The target is an SH3 domain-containing protein from Actinomycetes. Its site is a surface of strands and loops, with a hydrophobic patch bordered by polar and charged side chains, against which an 82-residue minibinder laid its second and third helices.

Target sequence: MRALAAKLTLATVSVALLGGPAHAQVGRDAAGVPGRFVADTEIVAAPGGAVVGMGRNGQRVTINCQAADRNWWHLNAPEAAGWVWQPGQVLREYGTPEPRIC

Starting binder: MLKDLIERKLRRELERLGMKPDKEVVREIRRQALKFVAAQGSPDGLSRRGKRRFYRRMERLITKIIEVMIESYQAYKARQQQ

Co-folded model of the target and the binder:
């Protein structure tokens, strides 16, 4: 089952607009956040979209940003750049900031 | 329930590794572990055997998260000494 509904919940879950007081926006110099796959992971062209590559457990990645739902992370991996479903599959390195919202 | 599992496993793993990282490190590991296990669904409604399999799977996931995050923390500490 493709998670099409989950990817597009971004629009439905507009709470990601986060009109809240603290925008965790990072400056351009710190755009990428180092991380690592903790499971073999499909990398897709868009949340819920076509697979464009695979991440392998243990591979290091650079996390560019995350979707408003905070579950889809856009990253550069050795084999491809694209989106991954974050829970259970990728972690950022300790001491690094949370990825900015795209 | 899952929170208790995370706490027990985290304590056990830190004891096994002989580590006593500060509270901020422990809190971050706990937070990530909780996020990951929450995404795995609920054991409610599973049979006794199904629940046992679910919690065993959660234990493995939590252990992996702890290992990765401890390694990441140690690398972070090493960078701060430079």
């Amino acid at each position: 089952m493709r998670a099409l509904a989950a990817k597009l919940t971004l629009a439905t879950v507009s709470v990601a607009l986060l009109g809240g007081p603290a925008h965790a926006q990072v400056g351009r110099d710190a755009a990428g956040v180092p991380g690592r796959f903790v499971a073999d992971t499909e990398i897709v062209a868009a949340p819920g979209g076509a697979v464009v590559g695979m991440g392998r457990n243990g591979q290091r990645v650079t996390i560019n940003c995350q979707a408003a739902d905070r579950n889809w992370w856009h990253l550069n991996a050795p084999e491809a750049a694209g989106w991954v479903w974050q829970p259970g599959q990728v972690l950022r390195e300790y001491g690094t900031p949370e990825p900015r919202i795209c | 329930m899952l929170k208790d599992l995370i706490e027990r496993k985290l304590r056990r793993e830190l004891e096994r590794l002989g580590m006593k990282p500060d509270k901020e490190v422990v809190r971050e590991i706990r937070r990530q572990a909780l996020k990951f296990v929450a995404a795995q669904g609920s054991p409610d409604g599973l049979s006794r055997r199904g629940k046992r399999r679910f919690y065993r799977r959660m234990e493995r996931l939590i252990t992996k998260i702890i290992e990765v995050m401890i390694e990441s923390y140690q690398a972070y500490k090493a960078r701060q000494q430079q």

All structures and outcomes here were predicted by a model, and none was tested at the bench. Each design was made from, and compared with, the best one so far, called the reference. Residues belong to the binder unless identified as the target's.

## Design 1: E28W, K64L

E28 on helix 2 formed a salt bridge with target R92, while K64 on helix 3 lay against target V38 and hydrogen-bonded to target N57. Swapping in tryptophan and leucine reduced predicted binding, and the binder could not be placed reliably. Losing those polar interactions may have been the cost.

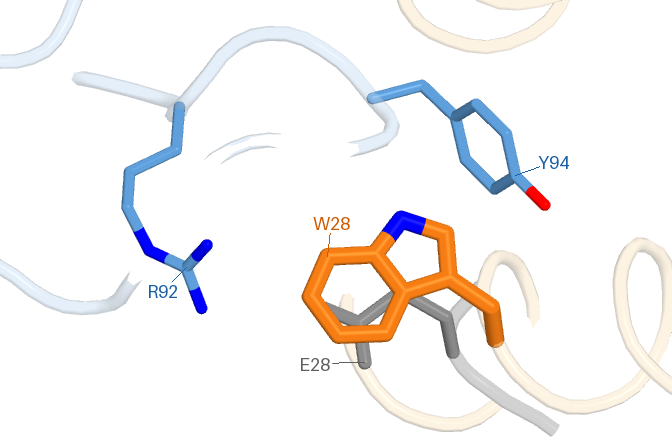
E28W near target R92 and Y94, with the old side chain gray, the new one orange and target residues blue. In every panel, a dashed line is a polar contact in that particular model; the text counts only contacts that most of the models share.

## Design 2: E24Y, K35Y

Both swaps were on helix 2, where E24 only grazed target Y94 and K35 hydrogen-bonded to target Q86 and the backbone of target R70. Predicted binding was reduced, with no dependable binding mode. Tyrosine probably could not reproduce the bonds of the flexible lysine, though E24Y may also have mattered.

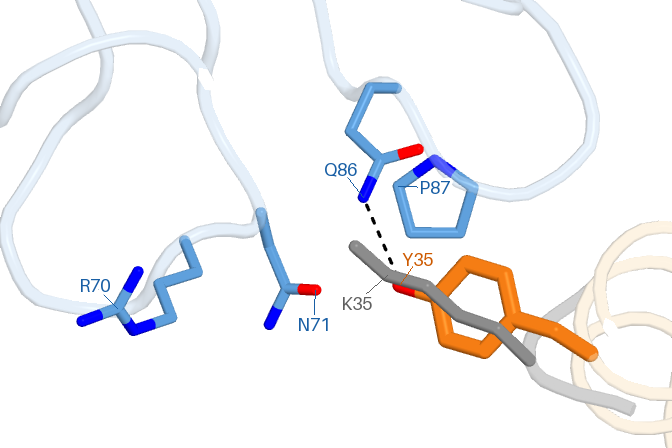
K35Y beside target R70, N71, Q86 and P87.

## Design 3: E28L, Y73R

Leucine replaced the glutamate paired with target R92, and arginine replaced a helix 3 tyrosine resting on target Y94. The pair reduced predicted binding and left the docking uncertain. Giving up a salt bridge and an aromatic contact together is a plausible cause.

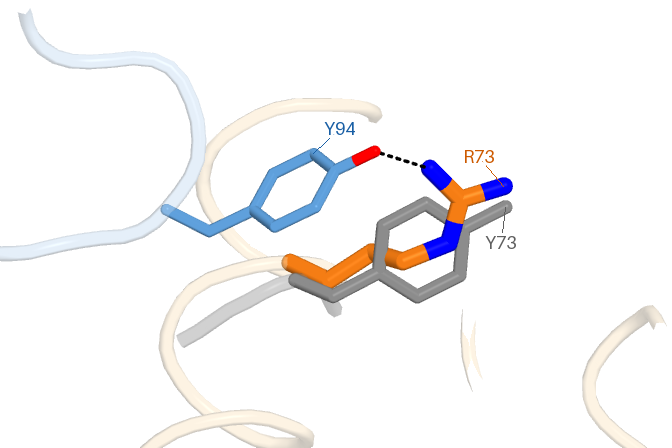
Y73R next to target Y94.

## Design 4: F36L, A39M, Y76I, R79I

On helix 2, F36 covered target Q86, P87, G88 and L91, and A39 met target P87. On helix 3, Y76 lay over target Y94 and G95, while R79 brushed target Y94. Predicted binding was sharply reduced. No trustworthy complex emerged; the lost rings or crowding by methionine could be responsible.

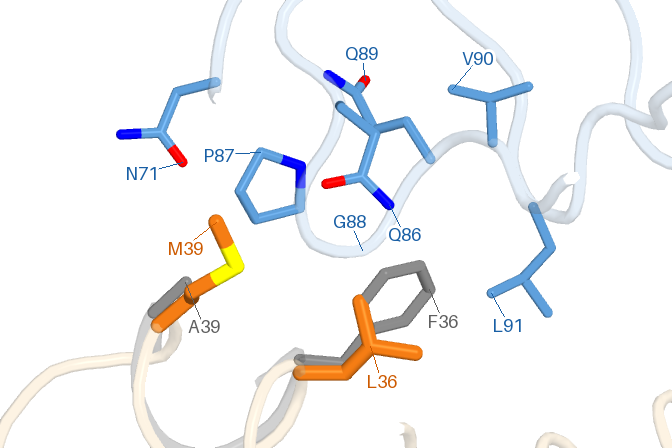
F36L and A39M, laid onto the reference pose, near target Q86 through L91.

## Design 5: K35T, S72K

K35 bonded to target R70 and Q86. S72 on helix 3 sat against target Y94, hydrogen-bonding to its backbone and to target E93. These swaps greatly reduced predicted binding, leaving the binder's position unresolved. Threonine may have been too short to reach, and lysine too long for the serine's space.

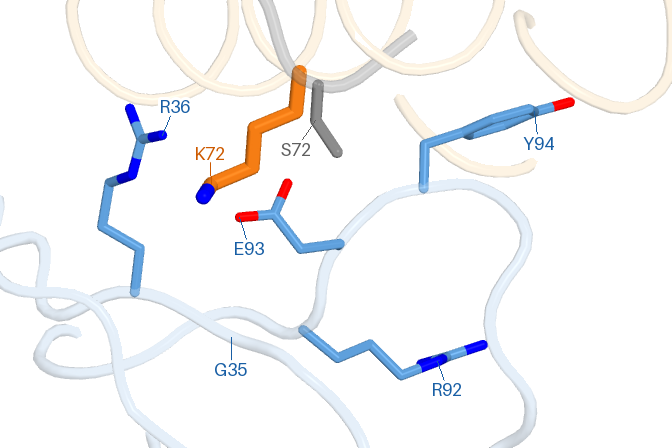
S72K, laid onto the reference pose, near target R36, R92, E93 and Y94.

## Design 6: F36V, K64H

Valine replaced the ring covering target Q86, P87, G88 and L91, and histidine replaced the lysine at target V38 and N57. Predicted binding improved, and this became the reference.

V36 touched only target P87 and G88, but M69 now reached target L91. H64 lay against target V38 and hydrogen-bonded to its backbone. Those gains may have outweighed the lost ring, although neither swap was tested alone.

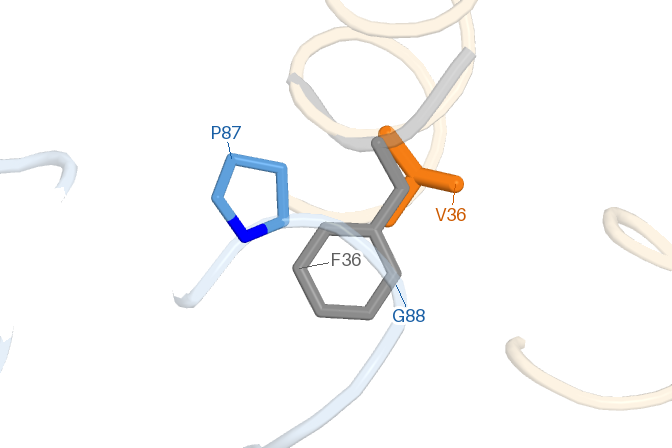
F36V by target P87 and G88, with the old binder laid onto the new pose.

## Design 7: V25A, H64S

V25 on helix 2 touched target Y94, and H64 held target V38. Shrinking both left predicted binding essentially unchanged, so the reference stayed.

A25 still reached target Y94, and S64 hydrogen-bonded to target N57. V36, L61 and V68 gained contacts with target L91, V38 and R36, respectively, while S72 lost its bond to target E93. Gains and losses seem to have balanced.

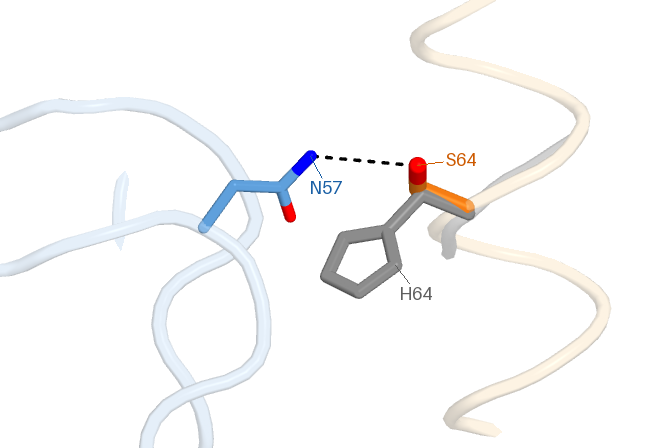
H64S by target N57, with the old binder laid onto the new pose.

## Design 8: H64N, Y76G

H64 bonded to the backbone of target V38, and Y76 covered target Y94 and G95. With asparagine and glycine there, predicted binding was much reduced and no clear pose remained. Glycine is the likelier culprit, since it removes the ring and tends to destabilize helices, but asparagine cannot be cleared.

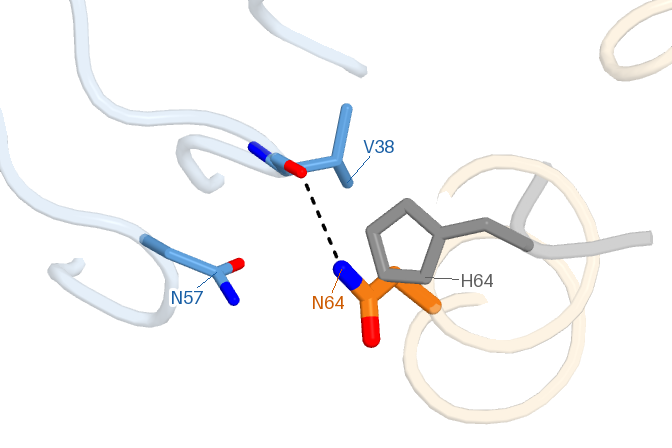
H64N near target V38 and N57.

## Design 9: Q40N, S72T

Q40 on helix 2 skimmed target P87, while S72 hydrogen-bonded to target E93 and the backbone of target Y94. The swaps reduced predicted binding.

N40 scarcely met target G88, and V68 gained contact with target R36. T72 kept the backbone bond but merely leaned on target E93. Design 7 had lost that same bond without net cost, so threonine's added methyl or the shorter N40 may explain more.

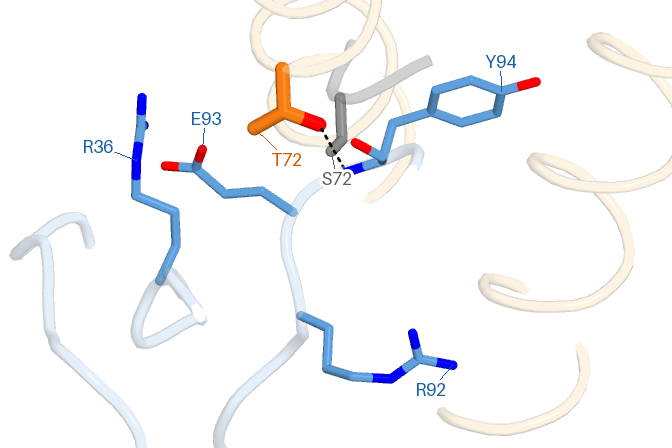
S72T among target R36, R92, E93 and Y94.

## Design 10: E28D, Y73E

E28 paired with target R92, and both E28 and Y73 touched target Y94. A large reduction in predicted binding followed these swaps, with no reliable placement. Aspartate kept the charge but shortened its reach, and glutamate was probably a poor substitute for an aromatic neighbor of target Y94.

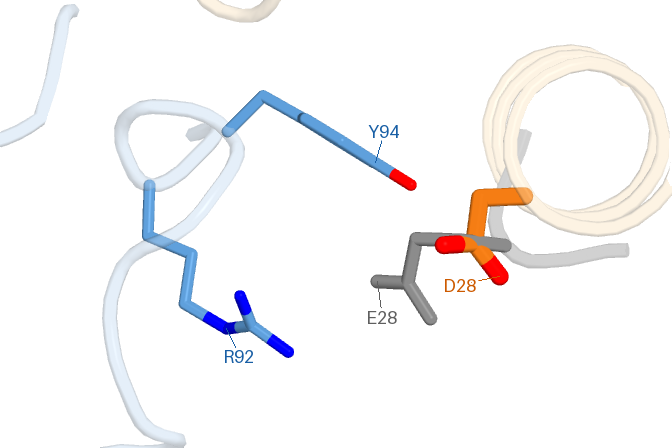
E28D near target R92 and Y94.

## Design 11: R27P, E28P, E71D, Q80R

R27 and Q80 had no lasting target contacts, E28 met target R92 and Y94, and E71 on helix 3 formed a salt bridge with target R36. Predicted binding was strongly reduced, and the interface was undefined. Consecutive prolines, which cannot donate backbone hydrogen bonds, probably disrupted helix 2.

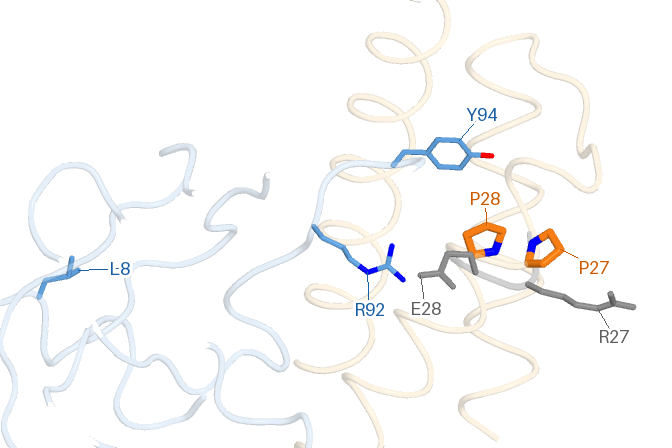
E28P and R27P with target L8, R92 and Y94.

## Design 12: L17N, V25L, V36F, H64S

L17 on helix 1 made no consistent target contact. V25 touched target Y94, V36 met target P87 and G88, and H64 held target V38. Together the swaps improved predicted binding, and all four were carried forward.

The restored F36 spread across target V38, Q86, G88, V90 and L91. S64 touched target V38 and hydrogen-bonded to target N57, L25 stayed on target Y94, and N17 remained unengaged. I65 and V68 gained contacts with target V38 and R36, respectively, and E71 added a salt bridge to target R60, though S72 lost its bond to target E93. The ring and small serine may together have allowed closer seating on the hydrophobic patch.

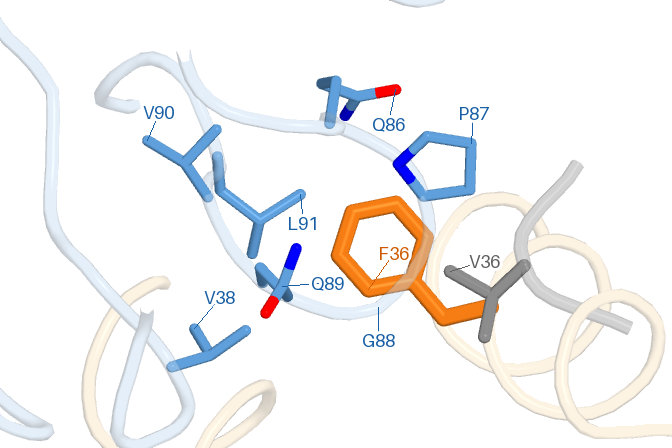
V36F against target V38 and Q86 through L91.

## Design 13: E71D, Y76H

E71 bridged target R36 and R60, and Y76 lay on target Y94 and G95. Predicted binding was about the same after these swaps, which were not kept. D71 retained only the bridge to target R36, and H76 only the contact with target Y94. An acid and a ring apparently sufficed, even with less reach.

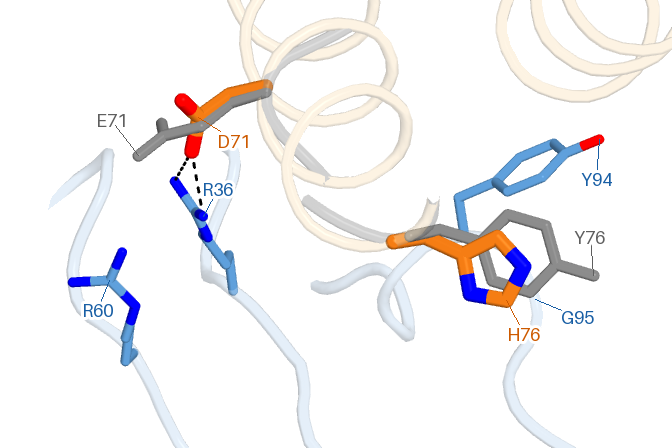
E71D and Y76H near target R36, R60, Y94 and G95, with the old binder laid onto the new pose.

## Design 14: L25A, I65V

L25 rested on target Y94, and I65 on helix 3 met target V38 and L91. Trimming both greatly improved predicted binding, making this the reference.

A25 and V65 kept the same partners. F36 exchanged target Q86 for target Q89, Q40 hydrogen-bonded to the backbone of target G88, and R31 no longer sat near the like charge of target R92. Less bulk may have let the helices settle better, though the two swaps' shares are unknown.

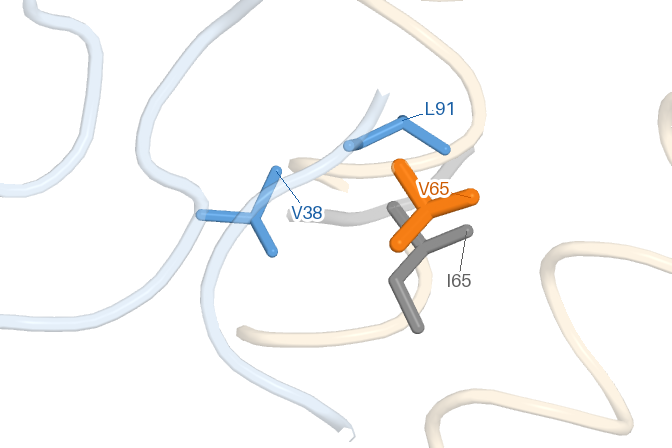
I65V against target V38 and L91.

## Design 15: A39S, Y73K

A39 sat on target P87, and Y73 on target Y94. Serine and lysine in their places reduced predicted binding.

Both contacts survived, and S39 hydrogen-bonded to the backbone of target G88. However, Q40 lost its own bond there, and F36 lost contact with target Q89. The new bond seems only to have displaced another, while lysine may have packed less well than a ring.

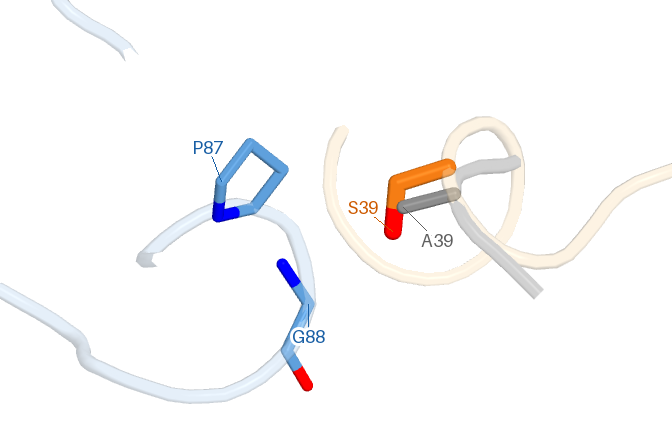
A39S beside target P87 and G88.

## Design 16: Q40N, V65M, E71Y, S72V

Q40 bonded to target G88, V65 touched target V38 and L91, E71 paired with target R36 and R60, and S72 lay against target E93 and Y94, bonding to the latter's backbone. Predicted binding was severely reduced, without a credible pose. Removing the acid and the serine hydroxyl while adding bulk probably contributed.

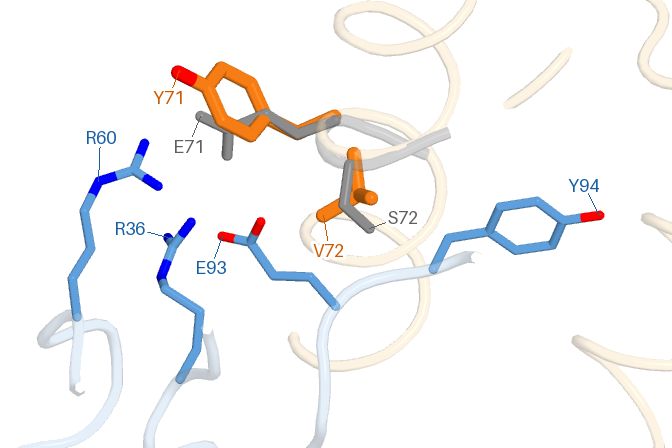
S72V and E71Y, laid onto the reference pose, near target R36, R60, E93 and Y94.

## What the predictions favor

Design 14 was the best overall, with predicted binding much improved over the start and a confidently modelled interface. Its net swaps were L17N, V25A, K64S and I65V.

Final binder: MLKDLIERKLRRELERNGMKPDKEAVREIRRQALKFVAAQGSPDGLSRRGKRRFYRRMERLITSVIEVMIESYQAYKARQQQ

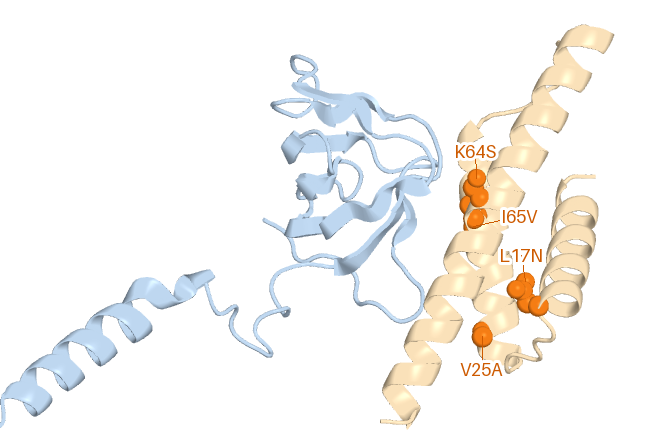
The final complex, with the target pale blue, the binder pale orange and side chains that differ from the start as orange spheres.

The predictions favor covering target V38 and L91 with hydrophobic side chains: F36, L61, V65, V68 and M69. Around these, the best design used small residues at 25, 39 and 64, with S64 and Q40 hydrogen-bonding to target N57 and G88. Target Y94 appears to want rings at 73 and 76, where histidine was tolerated at 76, and serine at 72 to bond to its backbone. Target R36 and R60 are best met by an acid at 71.

The predictions argue against proline or glycine in the contacting helices, larger residues at 72, charged replacements for Y73, and replacing E28 or K35. Because swaps always came in groups, each of these preferences remains an inference.